# Antibody substitutions against an AsnC family regulator

The target is an AsnC family transcriptional regulator from Hyphomicrobiaceae, and the sequence shown may be one domain of it. The binding site spans a helical stretch and a neighbouring strand, with hydrophobic side chains bordered by glutamates.

Target sequence: MLNLYLFIELLGAANPTAVLNEIKALDVESCDIRNVVQLADDKLVAHVDCENGAAATRVVVEDITGVEGVVQTNIIAVVEPTKD

Starting antibody Fv: VH: EVQLLESGGGLVQPGGSLRLSCAASGFTLSDYTMSWVRQAPGKGLEWVSSIYGLFDVSYYADSVKGRFTISRDNSKNTLYLQMNSLRAEDTAVYYCARHSEPGFPPQIAIDVWGQGTTVTVSS VL: QAVLTQPASLSASPGASASLTCTLRSGFNVGYYIIYWYQQKPGSPPQYLLRYYTDSHKQQGSGVPSRFSGSKDASANAGILLISGLQSEDEADYYCMIFDRPSYVFGGGTKLTVL

Modelled complex:
């Protein structure tokens, strides 16, 4: 599993709570959206777990970027799970 | 100095194949999202394919899906475009292009372009 | 399916300003898109000029003079490239581009003539 932290920039006129809830509600294959938090009026951070790089690329390029009000989505960190 | 140099263009018959190469210098190619963009004679720019950094996942324009394959060889710092089942409408100058930031932001500007290599598909 | 439409040609005098439009197809909102601009001179590859999303989210390309600037006209659903203080070297083809996931979409280009 790849643990991703995404930085999401919003349209200035977007309702950040509505966009956040829409992202949380996405039904995405091979990824789990663990949490989405508002960092600023026009910025969100998302924690997403994906099976592999292809799933991670799709969730960023296609799924989250496709939500109305999202201007840009960047992967800012990739964290591998620690061994238990 | 950041540079991209395309090669491998030429004259090919319809149905033929060609592999384009793009040698990168002045940066580590595998750190960046890379694209191929083409321009038919006297026409505008058309995006062909991108390979995204970090995970090397590729996307294609509908007009080339299933016929073209973008790839890269990190040991040679070189990007490739394998073109199969070529058609007359694939005739163009093919540009190798680098996106402006390393990593994985798909909306980053294309800021470095090669000089292009010409592909002519004609009987 | 996003489509960007640019006028085929535009003429302006040296020292004047040129306003190049990039109209996004009905059903898409220009306010949701970062508009990228490219200059291409005959026989040369394109060169990145700038990108514009809002006045607080824009970027000039490296070495691009400040007389090149971007904006949007929401009522026309268009991105705009403004070139002020036109010089003869500004004669070129100009392309706009957007990312319409997962694809990049270019406009058809505008040939700017400086007479």
């Amino acid at each position: 599993m790849l643990n991703l932290y995404l930085f999401i920039e919003l349209l200035g006129a977007a309702n950040p709570t509505a966009v956040l809830n829409e992202i949380k509600a996405l039904d995405v294959e091979s990824c789990d959206i663990r949490n989405v938090v508002q960092l600023a009026d026009d910025k969100l951070v998302a924690h997403v777990d994906c099976e592999n790089g292809a799933a991670a690329t799709r969730v960023v390029v296609e799924d989250i970027t496709g939500v109305e009000g999202v201007v840009q989505t960047n992967i800012i960190a990739v964290v591998e799970p620690t061994k238990d | 100095e950041v540079q991209l140099l395309e090669s491998g263009g030429g004259l090919v018959q319809p149905g033929g194949s060609l592999r384009l190469s793009c040698a990168a210098s002045g940066f580590t190619l595998s750190d960046y999202t890379m694209s191929w963009v083409r321009q038919a004679p006297g026409k505008g720019l058309e995006w062909v394919s991108s390979i995204y950094g970090l995970f090397d996942v590729s996307y294609y324009a509908d007009s080339v899906k299933g016929r073209f394959t973008i790839s890269r060889d990190n040991s040679k710092n070189t990007l490739y475009l394998q073109m199969n089942s070529l058609r007359a409408e694939d005739t163009a100058v093919y540009y190798c292009a680098r996106h402006s930031e390393p990593g994985f932001p798909p909306q980053i500007a294309i800021d470095v372009w090669g000089q292009g290599t010409t592909v002519t598909v004609s009987s | 399916q996003a489509v960007l439409t640019q006028p085929a040609s535009l003429s302006a005098s040296p020292g004047a300003s040129a306003s190049l439009t990039c109209t996004l197809r009905s059903g898409f909102n220009v306010g949701y898109y970062i508009i990228y601009w490219y200059q291409q001179k005959p026989g040369s590859p394109p060169q990145y000029l700038l990108r514009y999303y809002t006045d607080s989210h824009k970027q000039q390309g490296s070495g691009v003079p400040s007389r090149f600037s971007g904006s949007k006209d929401a009522s026309a659903n268009a991105g705009i490239l403004l070139i002020s203080g036109l010089q003869s070297e500004d004669e070129a083809d100009y392309y706009c581009m957007i990312f319409d996931r997962p694809s990049y979409v270019f406009g058809g280009g505008t040939k700017l003539t400086v007479l």

All structures and binding outcomes here are computer predictions, not measurements. Numbering runs sequentially along each chain rather than following an antibody scheme. Antibody residues are labelled heavy or light, and each design is compared with the reference, meaning the best design so far.

At the start, heavy CDR-H2 lies along the target helix from Gly53 to Glu62, while CDR-H3 reaches both that helix and the strand from Val71 to Ile75. The light chain meets target Leu11, Glu62, Thr65, Gly66, Glu68 and Val71.

## Design 1

Q: Heavy Tyr59 in CDR-H2 rests against target Thr57, Val61 and Glu62, and hydrogen bonds to that glutamate. What does changing Tyr59 to Trp do?

A: Computed binding goes down, and the starting design remains the reference. The complex cannot be modelled reliably, but tryptophan is bulkier and lacks the hydroxyl, either of which could matter.

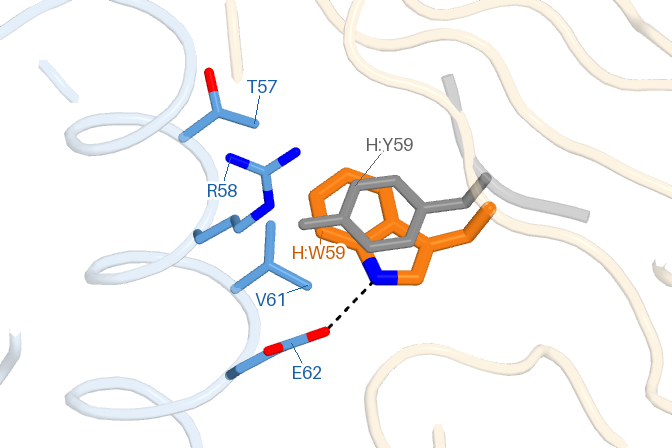
Heavy Tyr59 to Trp, with the old side chain in gray, the new one in orange, and target Thr57, Arg58, Val61 and Glu62 in blue. The close-ups each come from a single predicted structure, whose polar contacts are dashed; the text follows the consensus of the predictions, so the two can differ.

## Design 2

Q: Light Arg101 in CDR-L3 touches target Glu62, Thr65 and Gly66, with a hydrogen bond to the Glu62 backbone. How does Arg101 to Gln fare?

A: The substitution is expected to hurt and is dropped. No dependable binding arrangement emerges. Glutamine may be too short to reach the backbone, and it gives up a positive charge beside an acidic residue.

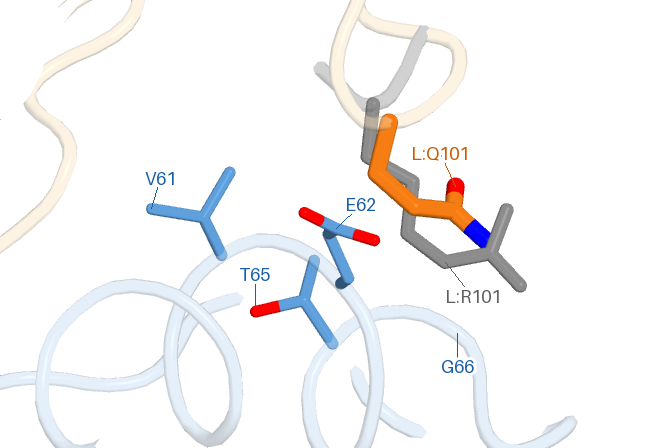
Light Arg101 to Gln beside target Val61, Glu62, Thr65 and Gly66.

## Design 3

Q: Light Tyr53 in CDR-L2 lies against target Leu11 and Val71. What follows from Tyr53 to Thr?

A: Computed binding goes up, and this design becomes the reference. Threonine keeps the contact with target Val71 but leaves Leu11. Elsewhere, heavy Pro106 now touches target Val60, and light His57 hydrogen bonds to target Glu9. The smaller side chain may let the surrounding loops settle more favorably.

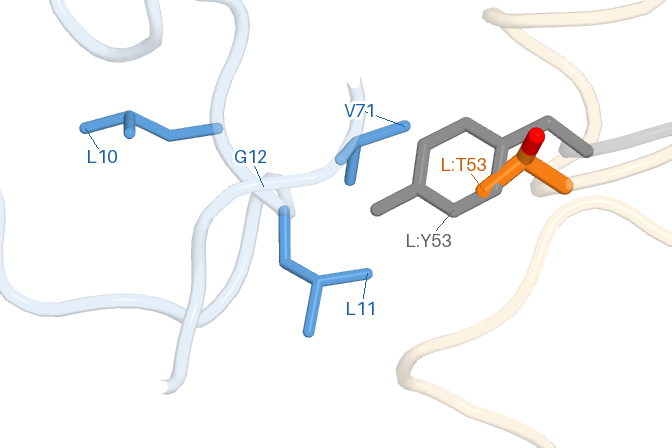
Light Tyr53 to Thr near target Leu10, Leu11, Gly12 and Val71.

## Design 4

Q: Heavy Tyr52 in CDR-H2 leans on target Val61. What is the effect of Tyr52 to Gly?

A: This design is expected to be a much weaker binder, so tyrosine stays. Its position on the target is uncertain. Removing the ring probably uncovers hydrophobic surface on the helix, and glycine may also loosen the loop.

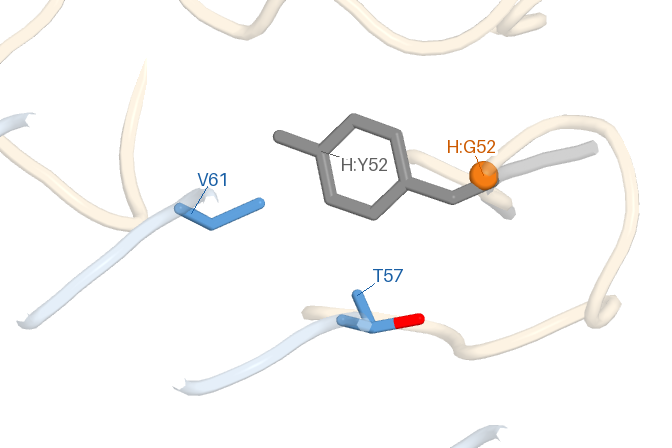
Heavy Tyr52 to Gly with target Thr57 and Val61.

## Design 5

Q: Light Arg101 still bonds to the backbone of target Glu62 and contacts Glu62, Thr65 and Gly66. What happens with Arg101 to His?

A: Computed binding goes down sharply, and the reference is unchanged. There is no trustworthy complex to inspect. Histidine, like glutamine, is shorter than arginine and usually neutral, which suggests that reach, charge or both matter here.

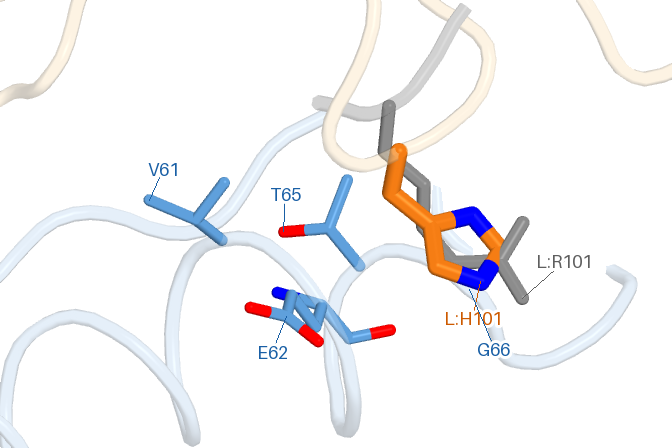
Light Arg101 to His near target Val61, Glu62, Thr65 and Gly66.

## Design 6

Q: Heavy Val57 in CDR-H2 sits against target Ala54 and Thr57. How does Val57 to Leu compare?

A: Leucine is expected to hurt a great deal and is not kept. The prediction leaves the binding geometry unresolved. Both side chains are hydrophobic, so a plausible cause is that the longer one crowds the helix.

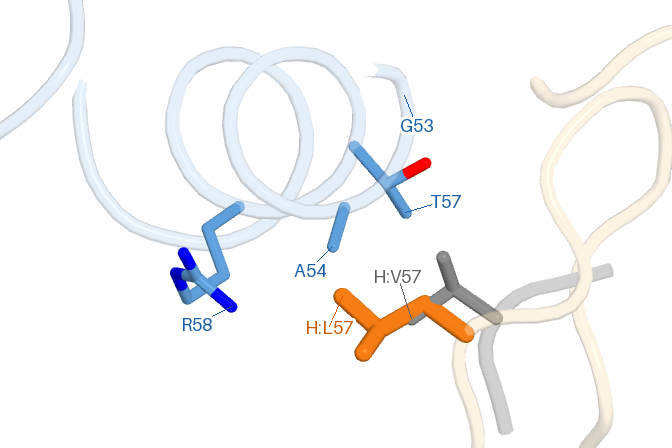
Heavy Val57 to Leu beside target Gly53, Ala54, Thr57 and Arg58.

## Design 7

Q: Heavy Pro105 in CDR-H3 touches Asn74 on the target strand. What does Pro105 to Ser do?

A: Computed binding goes up greatly, and heavy Ser105 joins light Thr53 in the reference. Serine still touches target Asn74 and adds a hydrogen bond to the Thr73 backbone. The backbone of heavy Phe104 bonds to target Asn74, while heavy Gln107 moves its hydrogen bond from the backbone of target Val71 to that of Thr73 and now rests against Val71.

In exchange, heavy Tyr59 loses contact with target Thr57, and heavy Pro106 with target Val60. Serine is more flexible than proline and can donate hydrogen bonds, which probably helps the loop fit the strand.

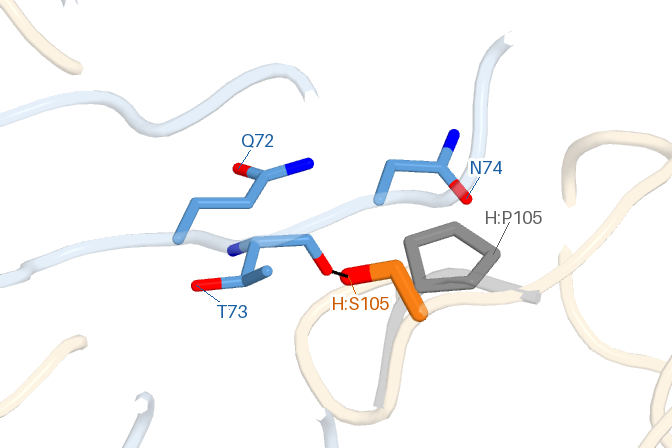
Heavy Pro105 to Ser alongside target Gln72, Thr73 and Asn74.

## Design 8

Q: Light Thr53 contacts target Val71. With heavy Ser105 in place, what comes of Thr53 to Tyr, which restores the starting residue?

A: The design is expected to be a far weaker binder, so threonine stays. Tyrosine again touches target Leu11 as well as Val71. However, heavy Phe55 parts from target Ala56, and target Asn74 loses its bond to heavy Phe104 and its contact with heavy Ser105. The large ring may gain local contact at the expense of the heavy chain's fit.

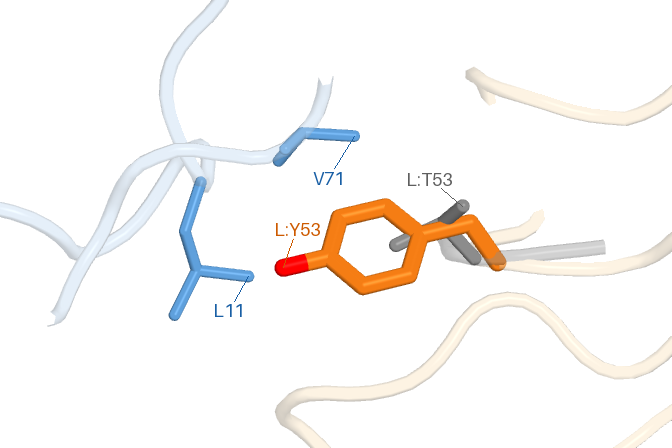
Light Thr53 to Tyr with target Leu11 and Val71.

## Design 9

Q: Light Ile34 in CDR-L1 also rests on target Val71. How does Ile34 to Tyr fare?

A: Computed binding is about the same, and the reference keeps isoleucine. Tyrosine maintains the contact with target Val71, but light Thr53 loses it, while light His57 gains a hydrogen bond to target Asp42. These shifts may offset each other.

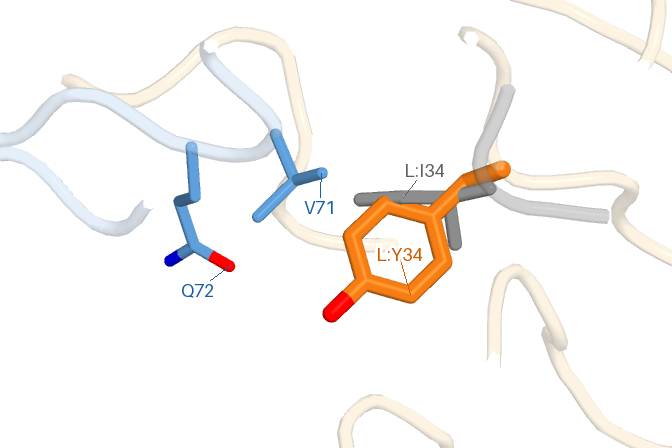
Light Ile34 to Tyr near target Val71 and Gln72.

## Design 10

Q: Light His57 in CDR-L2 touches target Val71 in the current reference. What results from His57 to Tyr?

A: Little change in binding is expected, and histidine is retained. Tyrosine lies against target Glu9 and Val71 and hydrogen bonds to Glu9 and Gln72. The new bonds may only repay the cost of separating these polar groups from water.

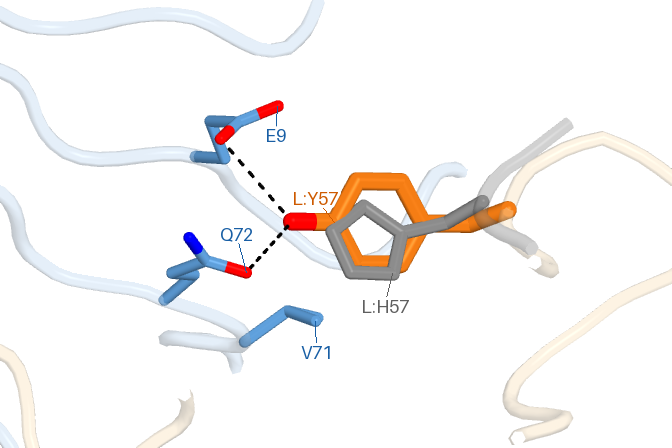
Light His57 to Tyr beside target Glu9, Val71 and Gln72.

## Design 11

Q: Heavy Phe104 in CDR-H3 sits among target Thr57, Val60 and Ile75, and its backbone bonds to target Asn74. What is the effect of Phe104 to Leu?

A: The substitution is expected to help, and heavy Leu104 enters the reference. Leucine touches the same target Thr57, Val60 and Ile75, without the bond to Asn74. The contacts alone do not explain the gain, though a smaller aliphatic side chain may fit better between helix and strand.

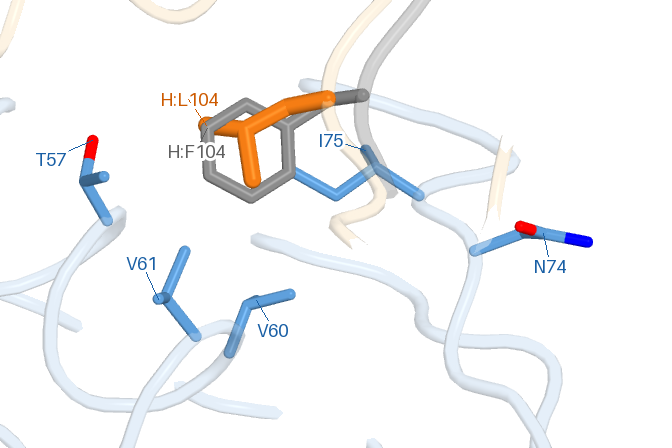
Heavy Phe104 to Leu among target Thr57, Val60, Val61, Asn74 and Ile75.

## Design 12

Q: Light Pro102 in CDR-L3 lies against target Glu62. What happens with Pro102 to Leu?

A: Computed binding goes down steeply, so proline remains. Leucine still touches target Glu62, but that residue loses its hydrogen bond and packing with heavy Tyr59, along with its backbone bond to light Arg101. Compact, rigid proline probably preserves an arrangement that lets both chains reach the glutamate.

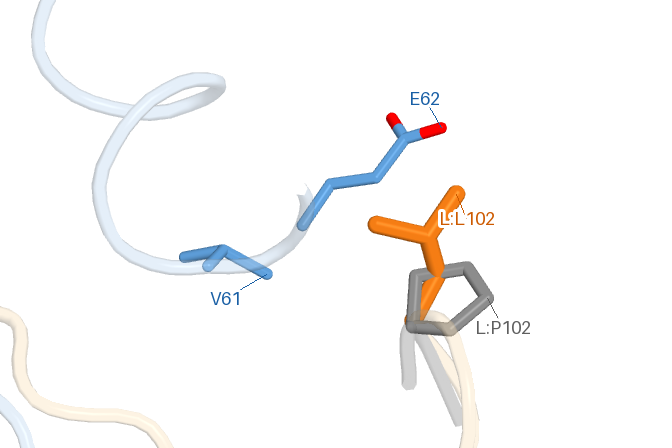
Light Pro102 to Leu next to target Val61 and Glu62.

## Design 13

Q: With heavy Leu104 in the reference, light His57 touches target Val71 and hydrogen bonds to target Gln72. What does His57 to Tyr do in this setting?

A: Computed binding again holds roughly level, and the reference stands. Tyrosine preserves those interactions and also reaches target Glu9. Either ring seems adequate here, and extra contact need not improve the prediction.

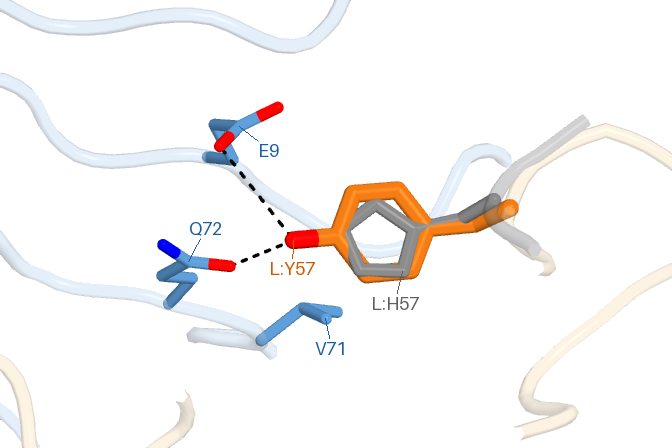
Light His57 to Tyr with target Glu9, Val71 and Gln72.

## Design 14

Q: Heavy Val57 contacts Ala54 and Thr57 on the target helix. How does Val57 to Ser compare?

A: The design is expected to bind about as well as the reference, which keeps valine. Serine leaves target Ala54 but stays against Thr57 and hydrogen bonds to it. Together with the leucine result, this suggests that size matters more than hydrophobicity at this position.

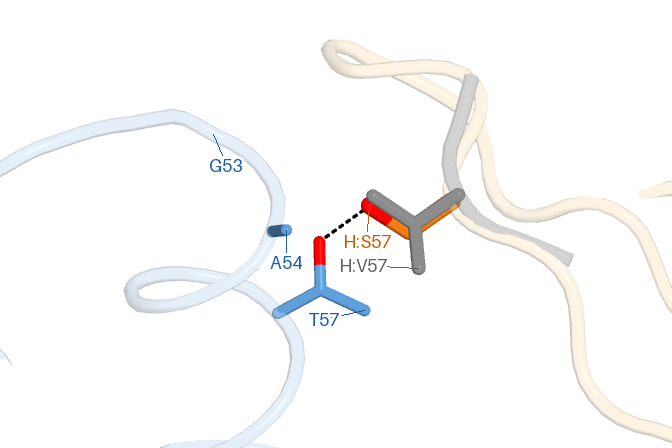
Heavy Val57 to Ser near target Gly53, Ala54 and Thr57.

## Design 15

Q: Heavy Tyr59 now touches target Val61 and Glu62, with a hydrogen bond to the latter. What follows from Tyr59 to Arg?

A: A weaker binder is expected, and the substitution is set aside. Arginine forms a salt bridge with target Glu62 but no longer covers Val61. Heavy Leu54 also separates from target Ile75, and light Tyr32 loses its hydrogen bond to target Glu68. The charge pair apparently cannot make up for these losses.

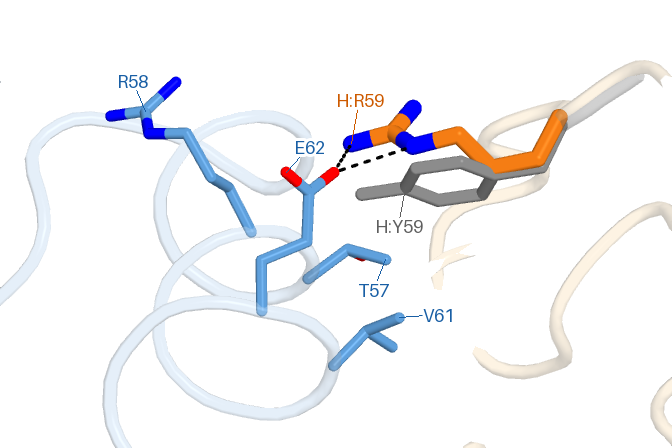
Heavy Tyr59 to Arg beside target Thr57, Arg58, Val61 and Glu62.

## Design 16

Q: Heavy Tyr59 lies against target Val61 and Glu62 and bonds to the glutamate, as before. What does Tyr59 to Asn do?

A: Computed binding goes down, leaving the reference as it is. Asparagine makes no persistent contact with the target. It can form hydrogen bonds, but is probably too short to reach the helix.

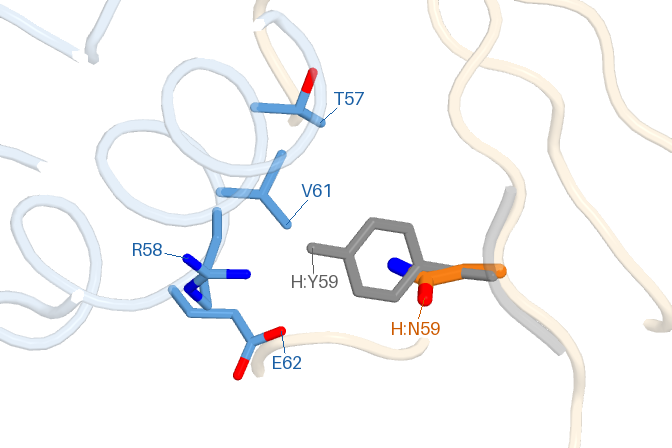
Heavy Tyr59 to Asn with target Thr57, Arg58, Val61 and Glu62.

## The best design

Design 11 ranks highest, carrying light Tyr53 to Thr, heavy Pro105 to Ser and heavy Phe104 to Leu. It is expected to be a much stronger binder than the start, and its interface is modelled with confidence.

Final sequence: VH: EVQLLESGGGLVQPGGSLRLSCAASGFTLSDYTMSWVRQAPGKGLEWVSSIYGLFDVSYYADSVKGRFTISRDNSKNTLYLQMNSLRAEDTAVYYCARHSEPGLSPQIAIDVWGQGTTVTVSS VL: QAVLTQPASLSASPGASASLTCTLRSGFNVGYYIIYWYQQKPGSPPQYLLRYTTDSHKQQGSGVPSRFSGSKDASANAGILLISGLQSEDEADYYCMIFDRPSYVFGGGTKLTVL

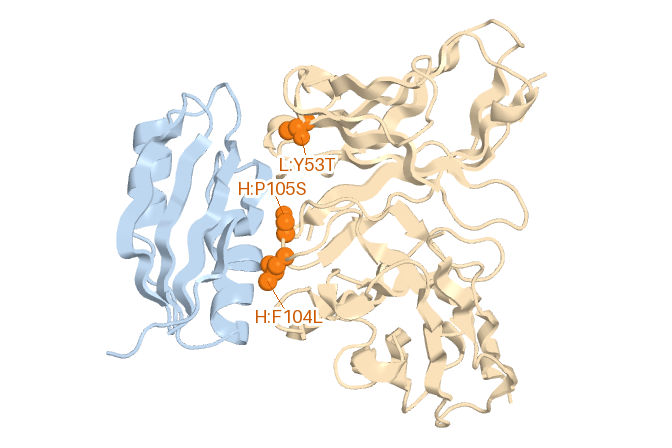
The whole final complex, with the target in pale blue, the antibody in pale orange and the side chains that differ from the start as orange spheres.

## What this target wants from a binder

The predictions favor a CDR-H3 that bridges helix and strand. Leucine is preferred over phenylalanine at heavy 104, against target Thr57, Val60 and Ile75. Serine is preferred over proline at heavy 105, where it joins heavy Gln107 in bonding to the backbone of target Thr73.

Along the helix, they favor heavy Tyr52 and Tyr59 over target Val61, and a small residue such as valine or serine at heavy 57. Target Glu62 is best served by the ring and hydroxyl of heavy Tyr59, the long, positive light Arg101 and the rigid light Pro102. Near target Val71, the smaller threonine is favored at light 53, while light 34 and light 57 each tolerate tyrosine.

The predictions argue against added bulk at heavy 57, light 53 and light 102, against removing the ring at heavy 52, and against every tested replacement of heavy Tyr59 or light Arg101. They favor side chains that preserve the fit of neighbouring loops over those that gain a local contact, even a salt bridge, while disturbing the rest.